Designing a nanobody against a Streptomyces Aha1-like domain

How does one small protein grip a surface that is both greasy and charged? The site considered here mixes aromatic and methionine side chains, mostly on helices, with acidic groups that are costly to strip of water. A binder has to cover the first kind while accommodating the second. The target is the Activator of Hsp90 ATPase homologue 1/2-like C-terminal domain-containing protein from an unclassified Streptomyces. Nothing here rests on binding measurements: every structure and every outcome is a prediction.

Target sequence: MWRAWTEPDRLPHWFGPVLKGIPGPDVEYVLEGRGAHGDTIVCRVLSWEPSTRLRVTWRYTGETESELRLDLSPTEDGGTRLLLEHVGFGPEADPVDYAAGWHMYTDNLEAHLAGTPGVADSDARWMELMPVYAAASAD

Starting nanobody: QVQLVESGGGLVQSGDSLRLSCTASGRTFSDLFMGWYRQAPGKRRELVADISRSDLIYYADSVKGRFTISRDNTKDTVYLQMNSLKPEDTAVYYCNAREYEDFKSYWGKGTQVTVSS

This is the structural model for those sequences.
């Protein structure tokens, strides 16, 4: 789990490539944006506790800087539980859109860690998720 | 940036039909997931219909059998054919677009649909 979030050779398998830098204590690094060409995600490490806790800033192109919070804990079967919180969104970002996106990417992460193929029909998976997150919209 | 322009809203009577259109610009339309949402006064915005890049379709239960979503990639346009309209279909209808695997979606300004009894 920890290595999947922090190693540039693992990130492309479930999320996307690191364009600049290497994740580490007090380091700034840049991820490729997951949409329009030329978008980036600037991350700055706020807390680095290997295999336990990661706190990073998250600044997607055109958005106010937010915070991604990861907490890792062992499970009874010897696996790892991930608690993911994404907070501090500005008006340019919709928390519901991020929740849907993180659900899809954490599905890819589970497949990567299990050594299985990712979501085979991503369009179908997205069509399953949108009604769920649309119903959760607070407007 | 994706820009969305809705048209086709209006005032109609119960049992009438309307066809909404939404034209997209700023990105390759064939790569977009397109959808229609609606919001009545004092209600939450709700998903009405979605269509994927590969023409997979979802309908809300309240509109199944009456509404049809379709897309024309040659005109960069998504449609909502609304048949057998009811007063409870009265709402502002919004076009929505999303690129695959993006954390962002895009919204039109909306078009008013009013169905009188």
């Amino acid at each position: 789990m920890w290595r999947a979030w922090t190693e540039p050779d693992r990130l492309p398998h479930w999320f996307g490539p690191v364009l600049k830098g290497i994740p580490g204590p007090d380091v700034e690094y840049v991820l490729e944006g997951r949409g329009a060409h030329g978008d980036t995600i600037v991350c700055r490490v706020l807390s680095w506790e290997p295999s336990t806790r990661l706190r990073v800033t998250w600044r997607y192109t055109g958005e106010t800087e937010s915070e991604l919070r990861l907490d890792l804990s062992p499970t009874e079967d010897g696996g790892t539980r991930l608690l993911l919180e994404h907070v501090g969104f500005g008006p340019e970002a919709d928390p519901v859109d991020y929740a849907a996106g993180w659900h899809m990417y954490t599905d890819n992460l589970e497949a990567h860690l299990a050594g299985t193929p990712g979501v085979a029909d991503s369009d179908a998976r997205w069509m399953e998720l949108m009604p769920v997150y649309a119903a959760a919209s607070a407007d | 940036q994706v820009q969305l322009v809705e048209s086709g809203g209006g005032l109609v009577q119960s049992g009438d039909s309307l066809r909404l259109s939404c034209t997209a610009s700023g990105r390759t339309f064939s790569d977009l997931f397109m959808g229609w949402y609606r919001q009545a006064p004092g209600k939450r915005r709700e998903l009405v219909a979605d269509i994927s890049r590969s023409d997979l379709i979802y309908y809300a239960d309240s509109v199944k059998g009456r509404f049809t979503i379709s897309r024309d990639n040659t005109k960069d346009t998504v449609y909502l054919q609304m048949n057998s309209l009811k007063p409870e279909d009265t709402a502002v209808y919004y076009c929505n677009a999303r690129e695959y695997e993006d954390f962002k979606s895009y919204w039109g300004k909306g078009t008013q649909v009013t169905v009188s009894s």

Residues are numbered sequentially along each chain, without an antibody numbering scheme. Every edit is made to the nanobody, and each trial is built on and compared with the incumbent, the best design so far.

1. Q: How should a variant with S to T at position 54 in CDR2, and D to R at position 102 in CDR3, rank against the starting design? A: Above it in predicted binding. T54 keeps the serine's hydrogen bond to target D123 and adds one through its backbone. D102 lay against target G35 and hydrogen-bonded to target Y60, whereas R102 meets target A36 and forms a salt bridge with target D39. A positive charge plausibly suits this acidic neighbourhood, though either edit could be responsible. Both are carried forward.

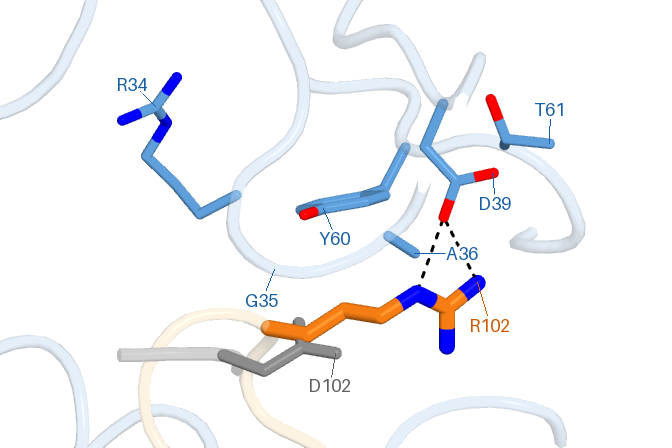
D to R at position 102 near target R34, A36, D39 and Y60, with the old side chain gray, the new one orange and the target's residues blue. Only one of the repeated predictions is pictured each time, with dashes for its possible hydrogen bonds; some don't hold up in repeat predictions, and the text doesn't count them.

2. Q: Does Y to W at position 100, in CDR3, reduce binding to the target? A: No, it is predicted to increase it greatly. In the incumbent, the tyrosine rests on target W126 and M130. Tryptophan keeps W126, leaves M130 and reaches target M104 and Y105. Its broader ring system probably covers more of this hydrophobic helical surface. The edit joins the incumbent.

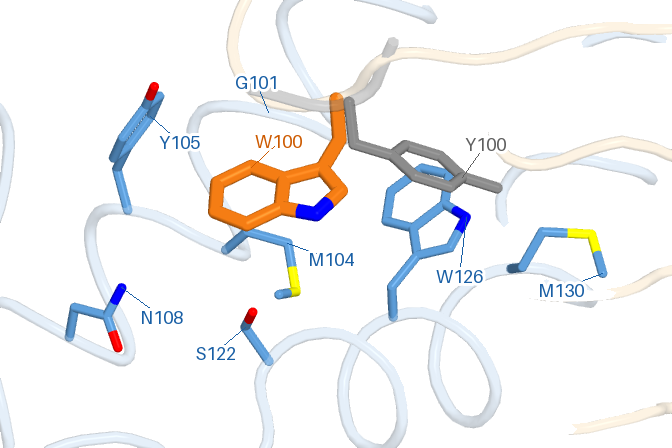
Y to W at position 100, with target M104, Y105, W126 and M130.

3. Q: Is binding enhanced by R to D at position 98, in CDR3? A: No, predicted binding is sharply diminished. The arginine forms a salt bridge with target D97 and leans on target W126. With aspartate, no reliable bound arrangement emerges, so there are no new contacts to inspect. A likely reason is that a short acidic side chain would face another acid while offering little to the tryptophan ring. The incumbent stands.

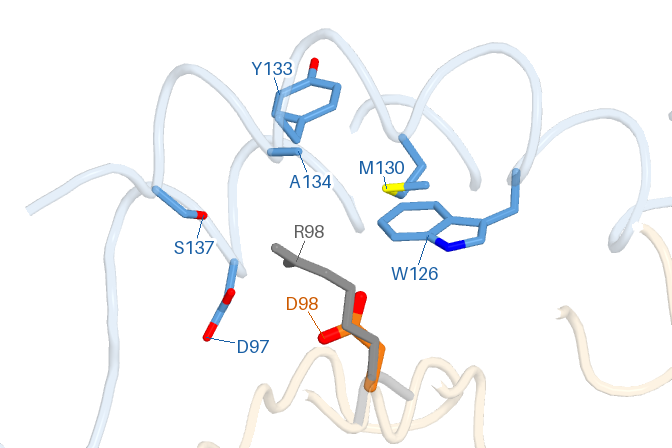
R to D at position 98, laid onto the earlier design's pose, near target D97 and W126.

4. Q: Do R to Y at position 53 in CDR2, and F to R at position 103 in CDR3, weaken the interaction? A: Yes, they are predicted to weaken it severely. R53 makes a salt bridge and a backbone hydrogen bond with target D123. F103 sits in a largely aromatic pocket formed by target F15, W58, Y60, Y98, G101, W102 and Y105. The variant cannot be placed on the target with any certainty. Losing an ion pair and burying a charge could each be costly, and this trial cannot separate them. Neither edit is kept.

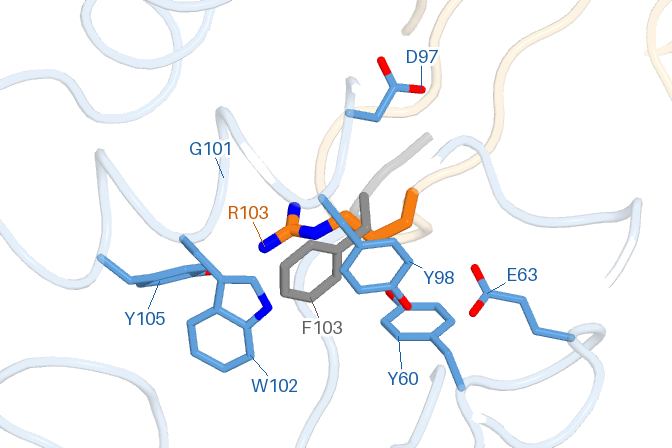
F to R at position 103, with target Y60, Y98, W102 and Y105.

5. Q: Does D to Q at position 50, in CDR2, give a better, worse or equivalent binder? A: An equivalent one, by prediction. Aspartate and glutamine both lie against target M127 and M130. Neither methionine offers a charged partner, which may explain why removing the charge matters so little. The incumbent retains D50.

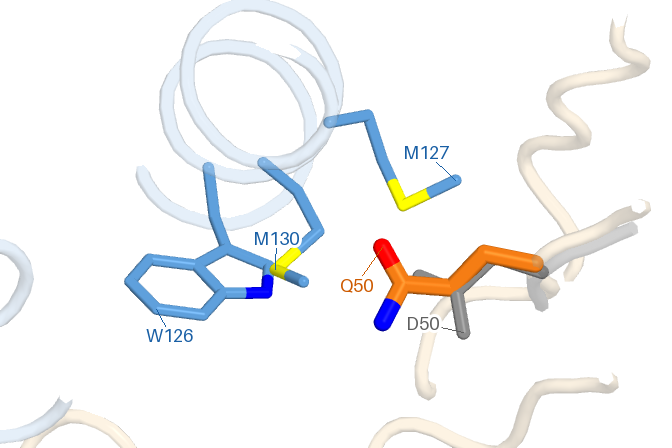
D to Q at position 50, beside target W126, M127 and M130.

6. Q: Would F to V at position 103 with S to A at position 105, both in CDR3, make a stronger or a weaker candidate? A: A much weaker one, the prediction suggests. F103 fills the aromatic pocket, and S105 hydrogen-bonds to target D97 through both side chain and backbone. The variant yields no trustworthy complex. Valine would presumably leave much of the pocket empty, and alanine lacks the hydroxyl, but their shares of the loss are unknown. Both edits are dropped.

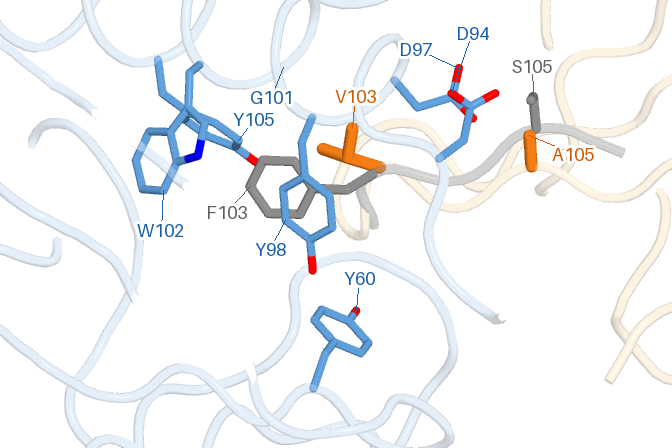
F to V at position 103 and S to A at position 105, with target Y60, D97, Y98 and W102.

7. Q: Where should S to R at position 52, in CDR2, rank against the incumbent? A: Far below it in predicted binding. The small serine fits against target D123 and M127. Arginine finds a salt bridge with target D121, but the nanobody shifts: its F33 loses target W126 and M127, and its E99 comes close to the like charge of target D39. The new ion pair apparently cannot pay for the disturbed fit. S52 stays.

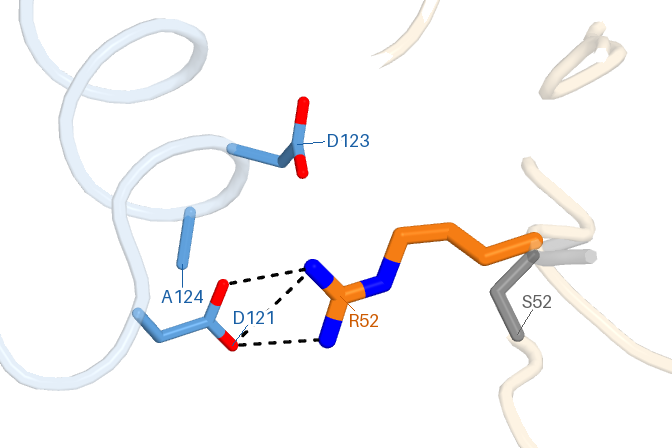
S to R at position 52, with the old binder laid onto the new pose, near target D121, D123 and A124.

8. Q: Do F to V at position 33 in CDR1, and F to V at position 103 in CDR3, reduce binding? A: Yes, the predicted reduction is large. F33 covers target D123, W126 and M127, while F103 occupies its pocket. With two valines, the modelling settles on no dependable binding mode. Shrinking both rings probably sacrifices too much hydrophobic contact, although the cost of each is unresolved. The incumbent is unchanged.

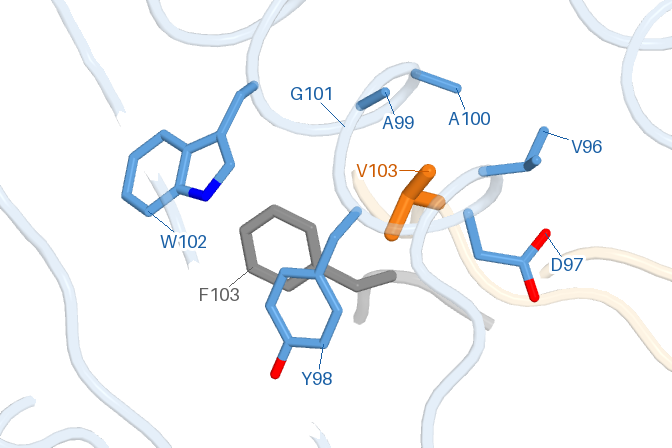
F to V at position 103, laid onto the earlier design's pose, near target Y98, G101 and W102.

9. Q: Is binding enhanced by F to L at position 33 in CDR1, together with E to N at position 99 in CDR3? A: No, it is predicted to be essentially unaltered. Leucine holds on to target W126 but gives up the phenylalanine's contacts with target D123 and M127. E99 only grazes target G35, and N99 has no lasting partner. Meanwhile the nanobody's S52 gains a hydrogen bond to target D123 and its W100 reaches target G101, which may offset the losses. Neither edit is adopted.

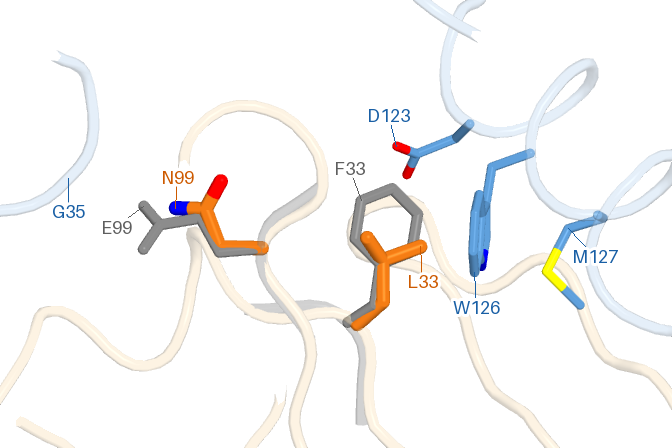
F to L at position 33 and E to N at position 99, with target G35, D123, W126 and M127.

10. Q: Does S to K at position 52, in CDR2, weaken the interaction? A: Yes, the computed interaction is far weaker. Where serine nestles against target D123 and M127, lysine leaves the nanobody without a credible placement. Together with the arginine result, this suggests too little room for a long, positive side chain, even beside an acid. The serine remains.

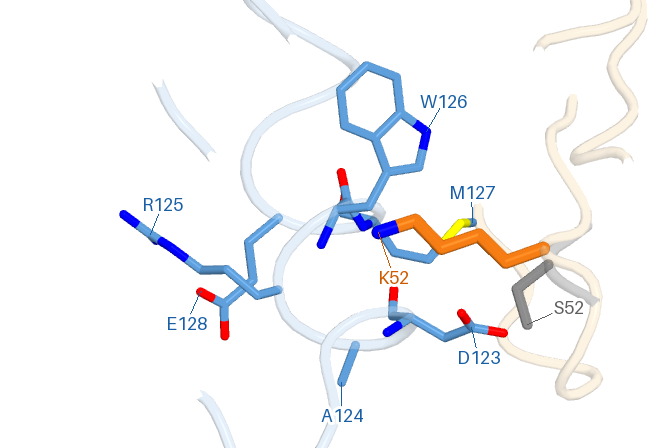
S to K at position 52, laid onto the earlier design's pose, near target D123, A124 and M127.

11. Q: Is the variant with R to H at position 98, in CDR3, a better, worse or equivalent binder? A: A better binder, as modelled. Histidine keeps the contact with target W126 but gives up the salt bridge to target D97. Nearby, the nanobody's R102 replaces its K104 as the partner of target E63. So the bridge to D97 is dispensable, and the trouble with aspartate more likely lay in its negative charge or poor packing. A compact ring may suit W126, though the contacts do not fully explain the gain. H98 enters the incumbent.

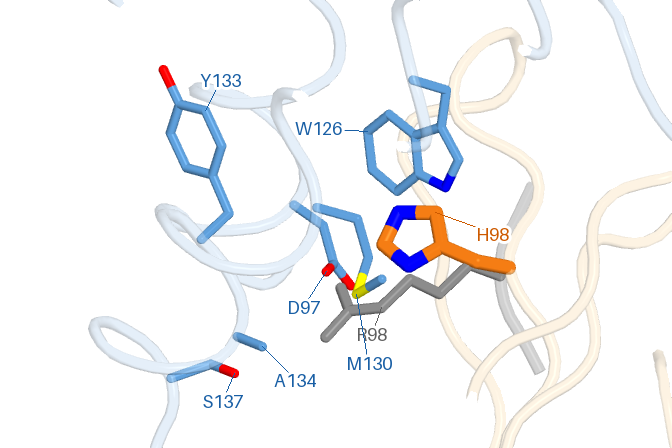
R to H at position 98, near target D97, W126 and M130.

12. Q: Would R to Y at position 27 in CDR1, with S to T at position 52 in CDR2, be a stronger or a weaker candidate? A: Weaker, going by the prediction. R27 touches target G35 and A36, while Y27 keeps only G35 and hydrogen-bonds to its backbone. T52 has the same neighbours as serine, yet the nanobody's F33 and D50 both lose target M127. The extra methyl group may crowd this patch, but the tyrosine could also be responsible. Both are set aside.

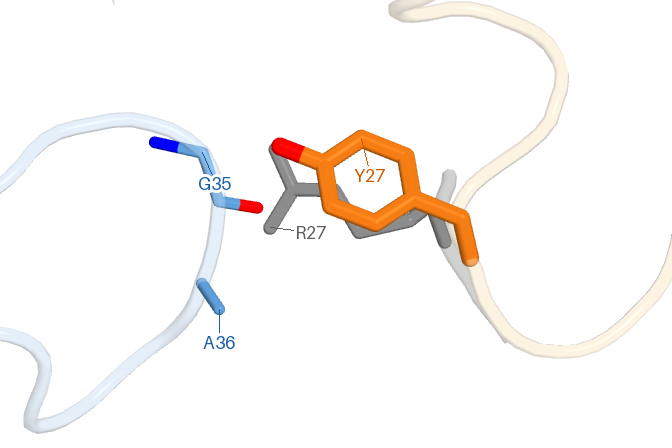
R to Y at position 27, beside target G35 and A36.

13. Q: How should E to F at position 101, in CDR3, be ranked against the incumbent? A: Far below it, according to the prediction. Both residues lie against target R34 and make a backbone hydrogen bond to target Y105, so their own contacts do not explain the drop. The neighbouring W100 does lose target Y105. Perhaps the bulky ring disturbs the loop, or an acid is preferred beside the target's arginine. E101 is retained.

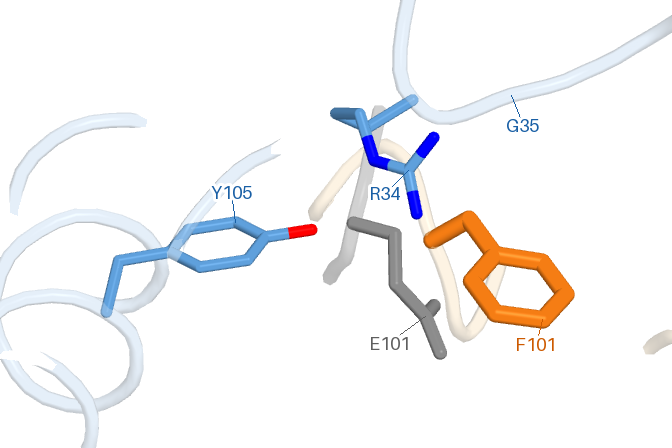
E to F at position 101, with target R34, G35 and Y105.

14. Q: Do T to N at position 54 in CDR2, and F to I at position 103 in CDR3, reduce binding? A: Yes, a steep reduction is predicted. T54 hydrogen-bonds to target D123 and F103 fills the aromatic pocket, but the variant has no convincing docked structure. Isoleucine is hydrophobic yet branched rather than flat, so it may fit poorly among the rings. The asparagine's contribution cannot be separated out, and neither edit goes forward.

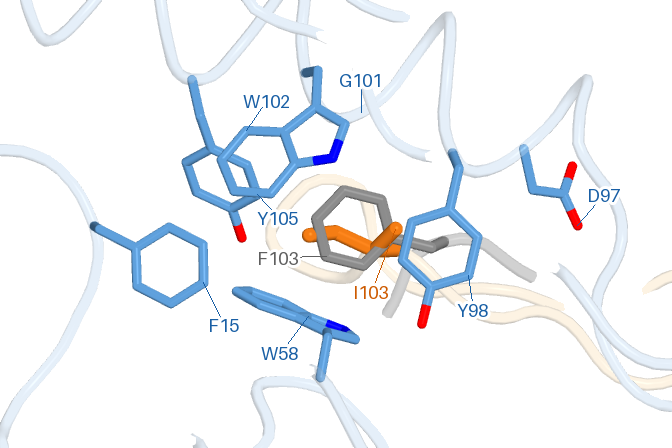
F to I at position 103, among target F15, W58, Y98, W102 and Y105.

15. Q: Is binding enhanced by F to W at position 103, in CDR3? A: No, it is greatly diminished in the prediction. Tryptophan touches the same pocket residues as phenylalanine, but in CDR2 the nanobody's S52 loses its contact with target D123, and its R53 loses packing and a backbone hydrogen bond there. The larger ring may seat differently and pull that distant loop out of place. The incumbent keeps F103.

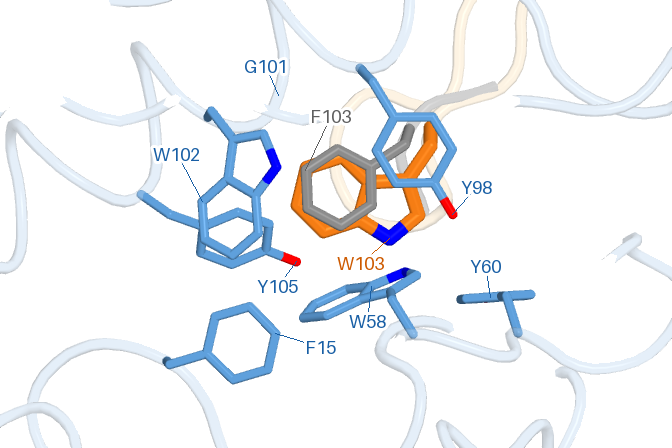
F to W at position 103, among target F15, W58, Y60, Y98, W102 and Y105.

The best design overall is the one from trial 11. It carries S to T at position 54, R to H at position 98, Y to W at position 100 and D to R at position 102. Its modelled interface is well determined, and it is predicted to bind far better than the starting nanobody.

Final nanobody: QVQLVESGGGLVQSGDSLRLSCTASGRTFSDLFMGWYRQAPGKRRELVADISRTDLIYYADSVKGRFTISRDNTKDTVYLQMNSLKPEDTAVYYCNAHEWERFKSYWGKGTQVTVSS

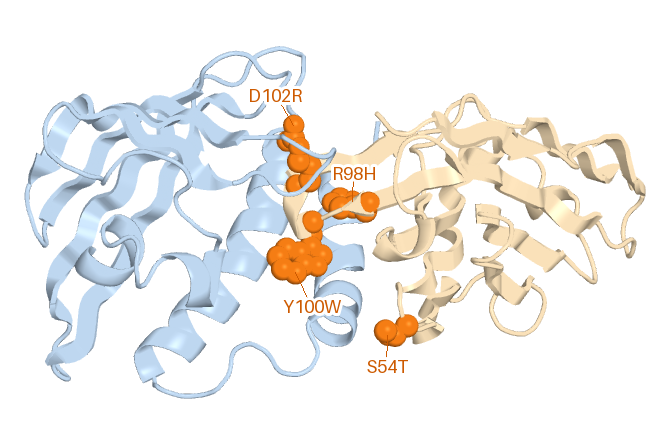
The whole final complex, with the target pale blue, the binder pale orange and the side chains that differ from the start as orange spheres.

What, then, does this target want? The predictions favor a CDR3 with rings matched to their sites: phenylalanine at 103 in the aromatic pocket, tryptophan at 100 across target M104, Y105 and W126, and histidine at 98 against W126. Around these, the favored design has glutamate at 101, arginine at 102 pairing with target D39 and E63, and serine at 105 bonding to target D97. In CDR2, it surrounds target D123 with a small serine at 52, arginine at 53 and threonine at 54. The preferences at 53, 54, 102 and 105 are less certain, because those positions change only in pairs. Position 50 accepts glutamine, and leucine at 33 is tolerated together with asparagine at 99.

The predictions argue against long, positive side chains at 52, aspartate at 98 and phenylalanine at 101. Above all, they favor leaving F103 alone: tryptophan by itself is strongly disfavored there, and every variant with a smaller or charged replacement fares badly, though always alongside another edit.